The target is the bacterial hydrogenase maturation factor HypA.

Target sequence: MHELSLAQGLVEQLEKAAVAENALRVERIIVVIGKYSGVERDAFEFAFPFAAEGTLSERAKLEIEELPVQVECRQCAALSNPEPTLLLCGQCGSNDVELKGGREFLIRSVELEVP

Starting nanobody (VHH), numbered sequentially along the chain: QLQLVESGGGLVQAGGSLRLSCTASGRVIAQGWFRQGPGKEREFVARISWSDGSTYYADSVKGRFTISRDNAKNTLYLQMNSLKSEDTAVYYCAALADPSSTSGKYSVSWGKGTRVTVSS

Predicted structure:
């Protein structure tokens, strides 16, 4: 996973949103990262300010919310939160599961400073 | 593959100083330090941008720690002064590799860490 490239993509989204609102700067950002997303939280946190250099997000406070893996068992219908390395139903142990959460990589909220 | 080797950790009394080093095996475009204290999540300490040399510090270390780089030695430094017991942690070097030296990949690399223990 290329953390700088991911951060650059988010900064582009932030820049478009900030320009659309005639914002002076981006103040605060909440990013949601699922534990099955393939994004390493600390690596993304390190890369983000370098992607944001020279943009309206340059001084933004980045907050990261991590979400667990969630699966629904096709055998017993239970919802559970397995480790990302082994997707098994937490109730019955079946590997016949559907991923219902944990792939998130998105901006949940943006706080802007407007004139 | 970019390799990062930290050194300079150790045991020091409160109020003392240490200098950490991180030598990179290849070209980098940004570097920084993180730390992980006992029972805590890893947290940002300081970073330096290669493009303009600008530096940024966590509020908890501002005024006490100084990040710097020796380009000739490809080495990042963290000078830690006025150490407090709260600074006890494993300190990790982070780097963004220059894509020209990593087959065009912009990935973050981590060192294994160096332990700093500040006694009262």
């Amino acid at each position: 996973m290329h953390e700088l490239s991911l951060a650059q993509g988010l900064v582009e989204q932030l820049e478009k949103a900030a320009v659309a609102e005639n914002a002076l700067r981006v103040e605060r950002i909440i990013v949601v990262i699922g534990k099955y997303s393939g994004v390493e939280r600390d690596a993304f946190e390190f890369a983000f300010p370098f992607a944001a250099e020279g943009t309206l997000s340059e001084r933004a406070k980045l907050e990261i919310e991590e979400l667990p893996v969630q699966v629904e068992c096709r055998q017993c219908a239970a919802l559970s939160n397995p480790e990302p390395t082994l997707l098994l139903c937490g109730q019955c142990g079946s590997n016949d599961v559907e991923l219902k959460g944990g792939r998130e990589f998105l901006i949940r909220s943006v706080e802007l400073e407007v004139p | 593959q970019l390799q990062l080797v930290e050194s300079g950790g150790g045991l020091v009394q409160a109020g003392g100083s240490l200098r950490l080093s991180c030598t990179a095996s290849g070209r980098v475009i940004a570097q920084g330090w993180f730390r992980q204290g006992p029972g805590k999540e890893r947290e940002f300490v300081a970073r330096i941008s290669w493009s303009d040399g600008s530096t940024y510090y966590a509020d908890s270390v501002k005024g006490r720690f100084t990040i710097s780089r020796d380009n000739a030695k490809n080495t990042l430094y963290l000078q830690m002064n006025s150490l407090k017991s709260e600074d006890t942690a494993v300190y990790y070097c982070a780097a963004l590799a220059d894509p020209s030296s990593t087959s065009g990949k912009y990935s973050v690399s981590w060192g294994k860490g160096t332990r700093v223990t500040v006694s009262s």

All structures here are predictions, and every change in binding is computed from them rather than measured.

## Variant 1: Leu96Arg

What happens when arginine replaces the leucine at position 96, early in the binder's CDR3 loop?

Result: Computed binding goes down sharply. Leu96 rests against target Leu4, Phe46 and Phe50, whereas the arginine variant cannot be placed reliably on the target. This hydrophobic patch probably offers nothing to repay the cost of burying a charge. The starting sequence remains the working design.

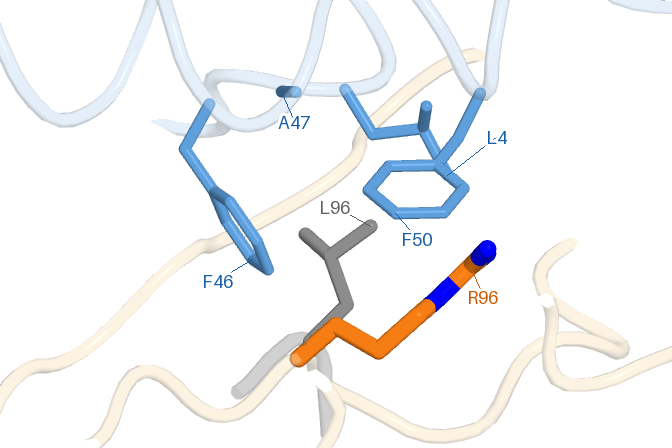
Leu96Arg laid onto the earlier design's pose near target Leu4, Phe46 and Phe50, with the old side chain gray, the new one orange and target residues blue. Throughout, dashed lines are the polar contacts of just the one model drawn; the text follows the consensus of the predictions, so the two can differ.

## Variant 2: Val108His

How does the binder fare with histidine in place of Val108, near the end of CDR3?

Result: It is predicted to bind worse. Val108 nestles against target Glu3, Ala43 and Phe46, and its backbone hydrogen bonds to Glu3. No dependable complex emerges with histidine, whose larger, more polar ring may fit this space poorly. Valine stays.

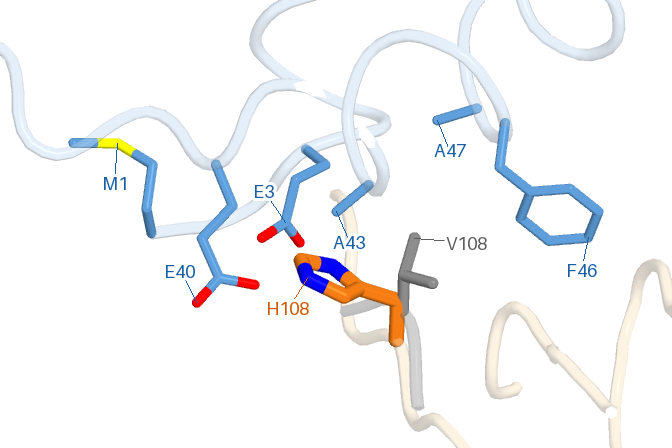
Val108His laid onto the earlier design's pose, with target residues including Glu3, Ala43 and Phe46.

## Variant 3: Ser51Asn

Does exchanging serine for asparagine at position 51, in CDR2, make a difference?

Result: Computed binding is about the same. Both small polar side chains only graze target Glu53, so little seems to be gained or lost. The working design keeps serine.

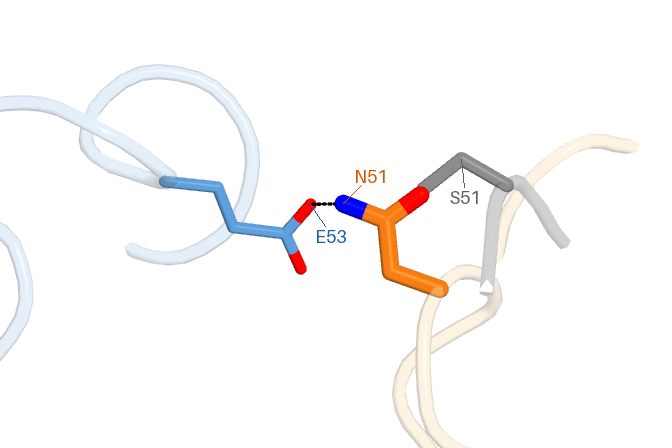
Ser51Asn beside target Glu53.

## Variant 4: Ser107Arg

What does a long, positively charged arginine do in place of CDR3's Ser107?

Result: The mutation is expected to have little effect. Serine brushes target Met1 and Glu3, and arginine makes similarly faint contact with target His2 and Glu3. Although the glutamate carries the opposite charge, no salt bridge appears. The mutation is not kept.

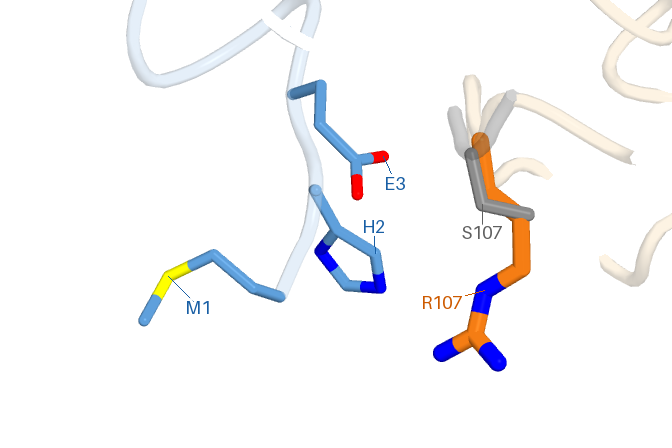
Ser107Arg near target Met1, His2 and Glu3.

## Variant 5: Ala30Glu

What follows when Ala30, in the binder's CDR1, becomes glutamate?

Result: This is expected to hurt badly. The alanine methyl group lies against target Phe50, and with glutamate the prediction finds no convincing bound arrangement. A longer, negatively charged side chain is probably a poor neighbor for that aromatic ring. Alanine is retained.

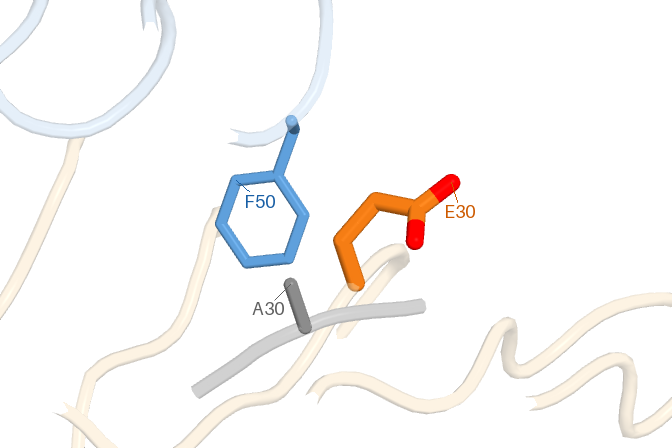
Ala30Glu next to target Phe50.

## Variant 6: Ser49Arg

How does arginine compare with serine at position 49, in CDR2?

Result: The variant is predicted to bind better. Serine touches target Phe50 and hydrogen bonds to target Glu53. Arginine lies against both and forms a salt bridge with Glu53, and this charge pairing is the likely source of the gain. Ser49Arg enters the working design.

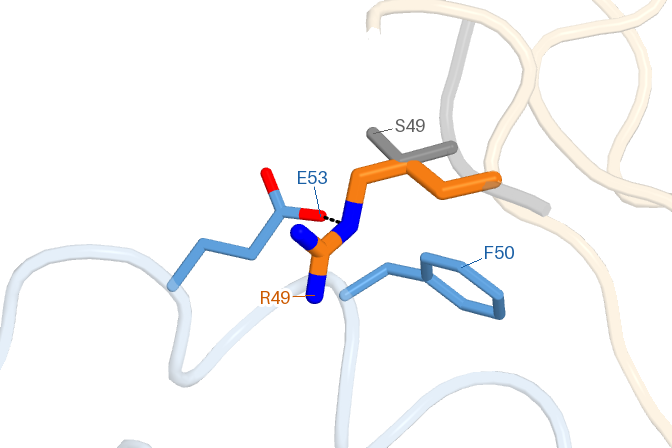
Ser49Arg with target Phe50 and Glu53.

## Variant 7: Arg49Tyr

What if the binder's new Arg49 is changed to tyrosine?

Result: Computed binding goes down steeply. Tyrosine is neutral and cannot reproduce arginine's salt bridge to target Glu53, which may account for part of the loss. Its own contacts are uncertain because the variant has no trustworthy placement. Arg49 stays.

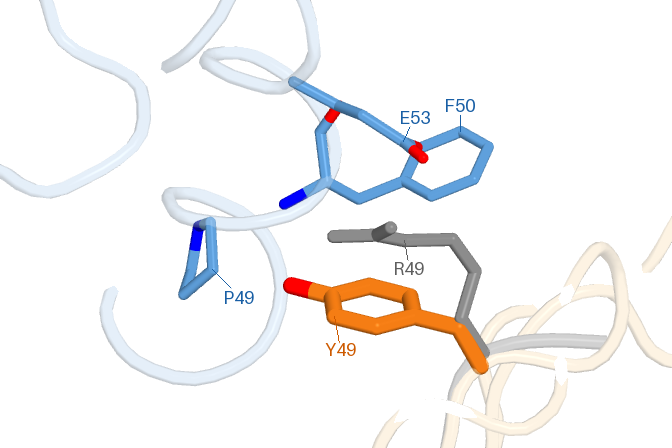
Arg49Tyr near target Pro49, Phe50 and Glu53.

## Variant 8: Lys105Gly

What is the effect of removing the side chain of Lys105, in CDR3?

Result: Computed binding goes up. Lysine leans on target His2, while glycine has no consistent contact with the target. However, neighboring binder Tyr106 now meets His2 and gains a backbone-to-backbone hydrogen bond with target Glu3, and binder Leu96 regains contact with target Phe46. Glycine's flexibility, or the room it frees, may let the loop settle against the target's N-terminus. The working design now carries Ser49Arg + Lys105Gly.

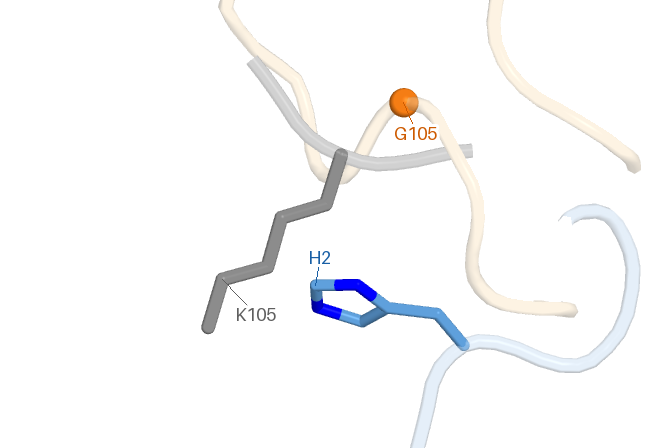
Lys105Gly beside target His2.

## Variant 9: Val108Leu

How does leucine, one carbon larger than valine, perform at binder position 108?

Result: The variant is predicted to bind far worse. Valine fits among target Glu3, Ala43 and Phe46, but leucine yields no reliable complex. Since both are hydrophobic, the loss suggests a tight limit on size or shape. The mutation is dropped.

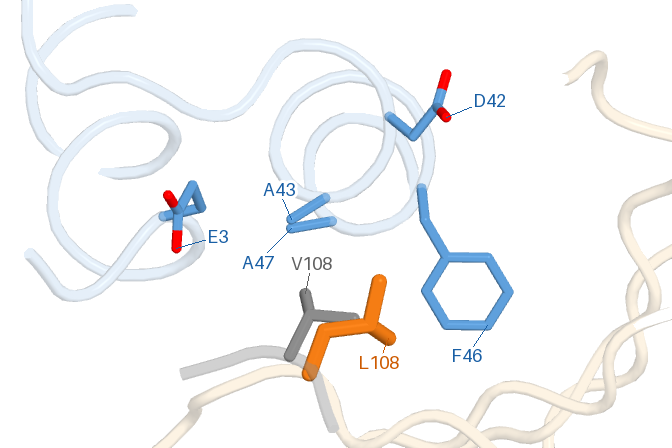
Val108Leu with surrounding target residues, including Glu3, Ala43 and Phe46.

## Variant 10: Thr102Ser

Does it matter if Thr102, midway along CDR3, is trimmed to serine?

Result: Computed binding holds roughly level. Neither residue stays in contact with the target, so the missing methyl group appears to have no role at the interface. The working design keeps threonine.

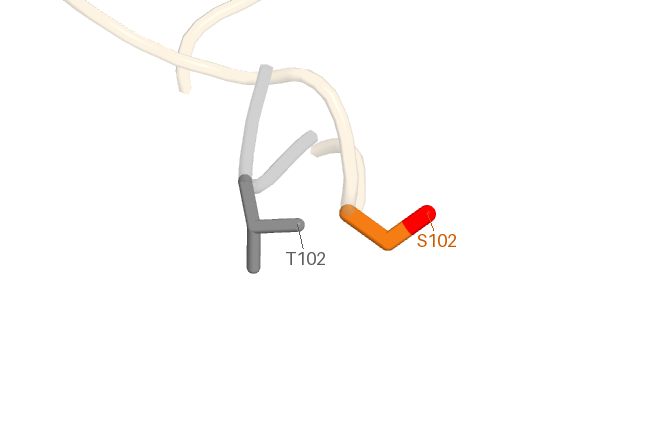
Thr102Ser, with no target residue close enough to be drawn.

## Variant 11: Arg49Tyr

What does tyrosine do at position 49 now that the working design contains Gly105?

Result: It is again expected to hurt, though less severely. Tyrosine sits against target Pro49 and Phe50, giving up arginine's salt bridge to target Glu53. Elsewhere, binder Ala30 gains contact with target Phe46, and binder Ser51 hydrogen bonds to Glu53. Meanwhile, binder Arg47 leaves target Phe50, and binder Trp110 loses a hydrogen bond to target Glu40. The new contacts apparently do not make up for those lost, and Arg49 is retained.

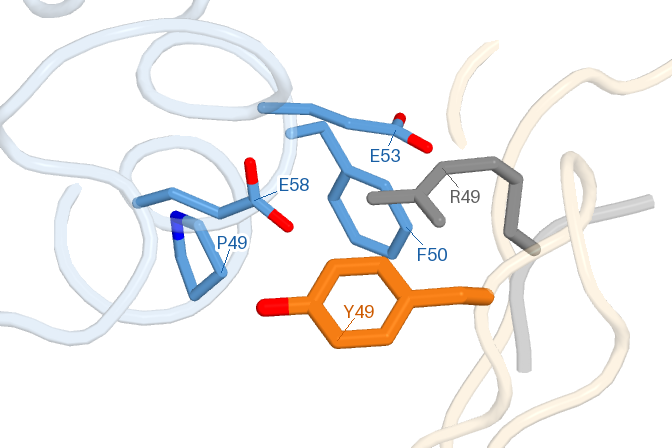
Arg49Tyr with target Pro49, Phe50, Glu53 and Glu58.

## Variant 12: Arg47Leu

What comes of putting leucine in place of Arg47, at the start of CDR2?

Result: Computed binding goes down a long way. Arginine lies across target Pro49 and Phe50, a reminder that charged side chains can also provide packing surface. With leucine the binder adopts a different pose, in which position 47 meets target Phe46. The shorter side chain may be unable to support the original arrangement. Arg47 stays.

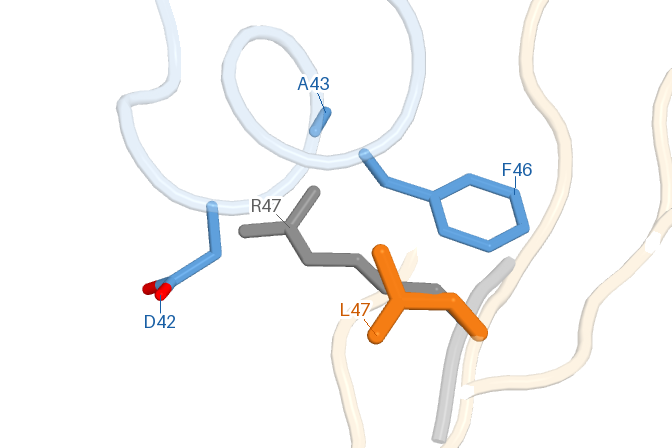
Arg47Leu near target Asp42, Ala43 and Phe46, with the old binder laid onto the new pose.

## Variant 13: Ala95Leu

How does the binder respond when Ala95, at the base of CDR3, grows to leucine?

Result: It is predicted to bind much worse. Alanine makes only glancing contact with target Phe46, and the leucine variant has no well-defined bound position. The extra bulk may crowd the interface or shift the loop that carries binder Leu96. Alanine is kept.

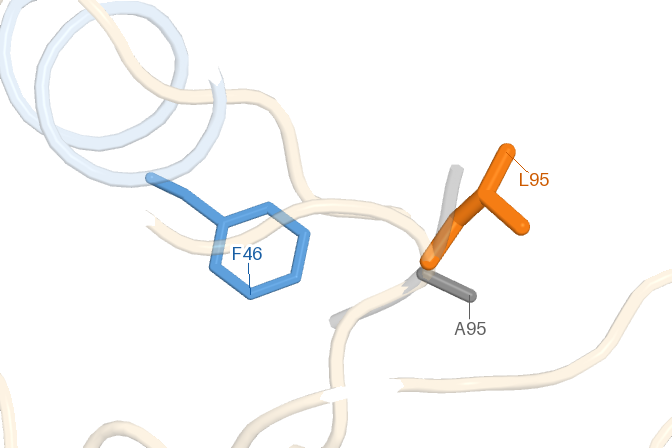
Ala95Leu laid onto the earlier design's pose, beside target Phe46.

## Variant 14: Gly32Leu

What happens if Gly32, just after CDR1, acquires a leucine side chain?

Result: The mutation is expected to hurt greatly. Glycine scarcely reaches target Phe46, yet with leucine no credible complex is found. The absence of a side chain may be what leaves room for the target's ring. The working design is unchanged.

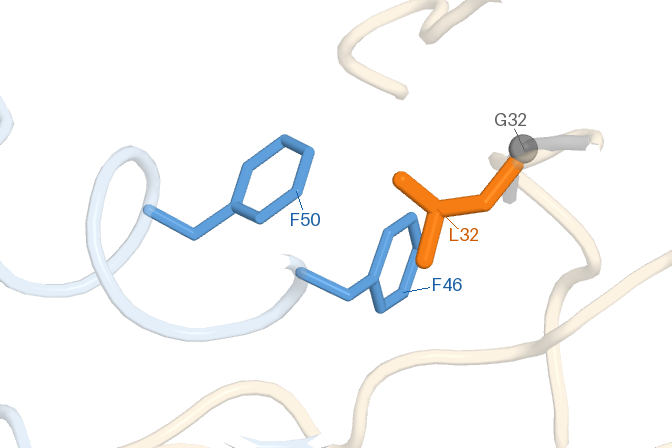
Gly32Leu laid onto the earlier design's pose, near target Phe46 and Phe50.

## Variant 15: Val108Ile

Isoleucine branches at the same carbon as valine, so how does it compare at binder position 108?

Result: Computed binding goes down heavily. Isoleucine still touches target Ala43 and Phe46 but loses valine's packing and backbone hydrogen bond with target Glu3. Binder Arg42 also loses its salt bridge to target Glu40, while binder Leu96 and Tyr106 part from target Phe46 and His2, respectively. One extra carbon seems enough to disturb the wider fit, consistent with the histidine and leucine outcomes. Valine remains.

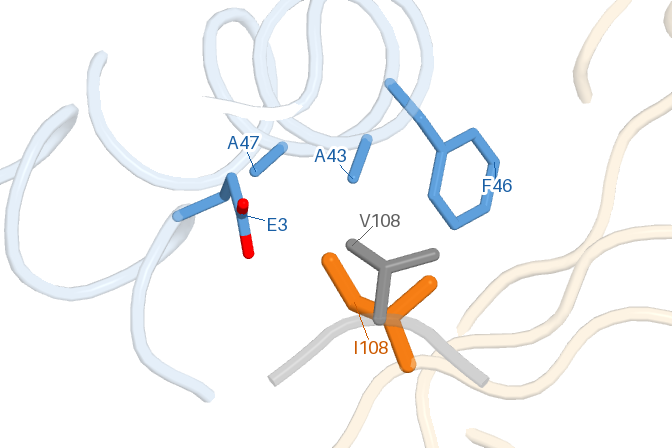
Val108Ile among target Glu3, Ala43, Phe46 and Ala47.

## Variant 16: Gly32Glu

What does a charged residue, glutamate, do at binder position 32?

Result: This variant is predicted to bind far worse. Glycine sits at the very edge of contact with target Phe46, and the glutamate variant cannot be positioned with any certainty. Similar losses with hydrophobic and charged replacements point to a lack of space, or to a backbone shape that needs glycine. Gly32 stays.

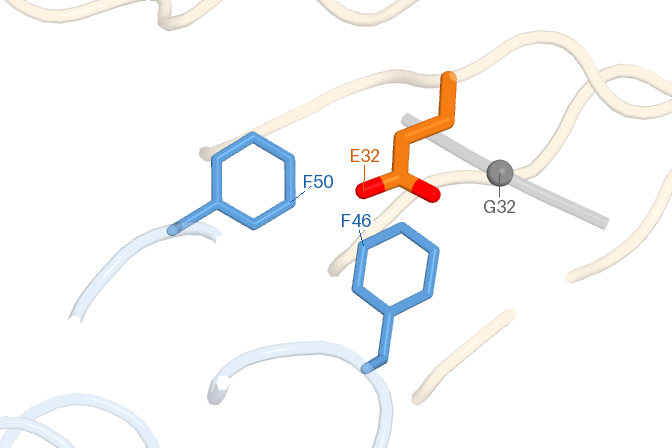
Gly32Glu near target Phe46 and Phe50.

## Variant 17: Arg47Tyr

How does an aromatic tyrosine fare in place of the binder's Arg47?

Result: It is expected to hurt. Tyrosine preserves arginine's contacts with target Pro49 and Phe50 and adds target Phe46, but binder Leu96 loses touch with target Leu4. The ring may gain local packing at the expense of the fit elsewhere. The working design keeps arginine.

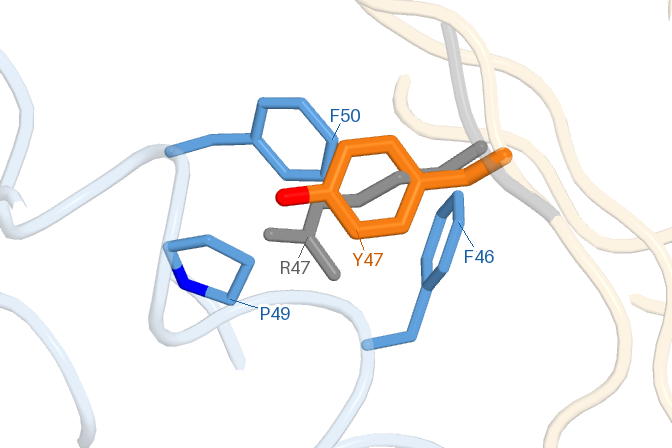
Arg47Tyr with target Phe46, Pro49 and Phe50.

## Variant 18: Gln31Met

What changes when methionine replaces Gln31, at the end of CDR1?

Result: The mutation is expected to help. Both side chains only skim target Phe46, and binder Arg49 loses its contact with target Phe50, so the contacts do not explain the gain. A less polar residue might suit these surroundings. Gln31Met is carried forward.

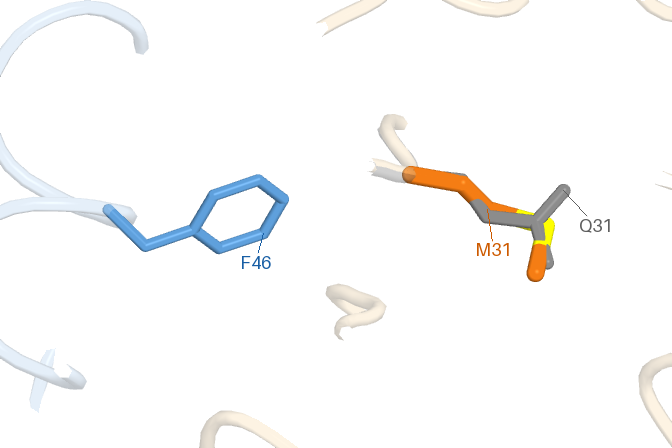
Gln31Met beside target Phe46.

## What the predictions favor

The best design overall is Gln31Met + Ser49Arg + Lys105Gly. It is predicted to bind far better than the starting nanobody, with moderate confidence in the modelled interface.

Final sequence: QLQLVESGGGLVQAGGSLRLSCTASGRVIAMGWFRQGPGKEREFVARIRWSDGSTYYADSVKGRFTISRDNAKNTLYLQMNSLKSEDTAVYYCAALADPSSTSGGYSVSWGKGTRVTVSS

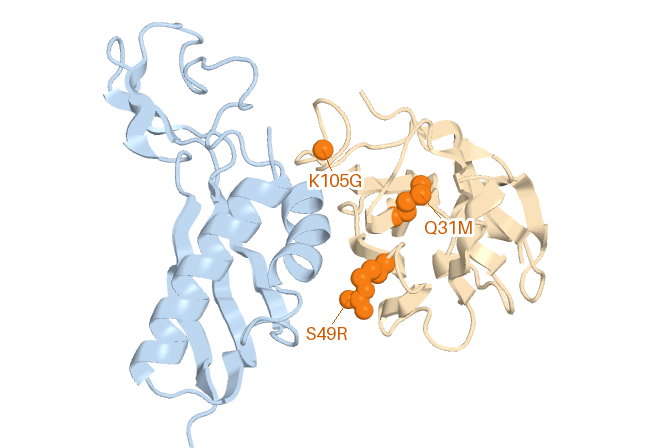
The whole final complex, with the target pale blue, the binder pale orange and the side chains that differ from the start shown as orange spheres.

The predictions favor a close, nonpolar fit around HypA's Phe46 and Phe50. Binder Ala30, Phe34, Ala94, Leu96 and Val108 supply it, although Phe34 and Ala94 are not varied here. Binder Arg47 covers target Pro49 and Phe50, where its long, flexible side chain is preferred to leucine or tyrosine. Nearby, methionine is favored over glutamine at binder position 31.

Around this patch, the models favor complementary charges. Arginine, paired with target Glu53, is the best residue tried at binder position 49. In the final model, binder Arg42 also bridges to target Glu40 and Asp42, binder Glu41 pairs with target Arg41, and binder Trp110 hydrogen bonds to Glu40. At the target's N-terminus, binder residues 106 to 108 form hydrogen bonds involving the backbone, an arrangement that glycine at 105 appears to assist.

The predictions argue against adding charge at binder positions 30 and 96, and against enlarging Gly32, Ala95 or Val108. Even hydrophobic additions at those three sites bring computed binding down sharply, which suggests that this target needs side chains matched in size as well as in chemistry.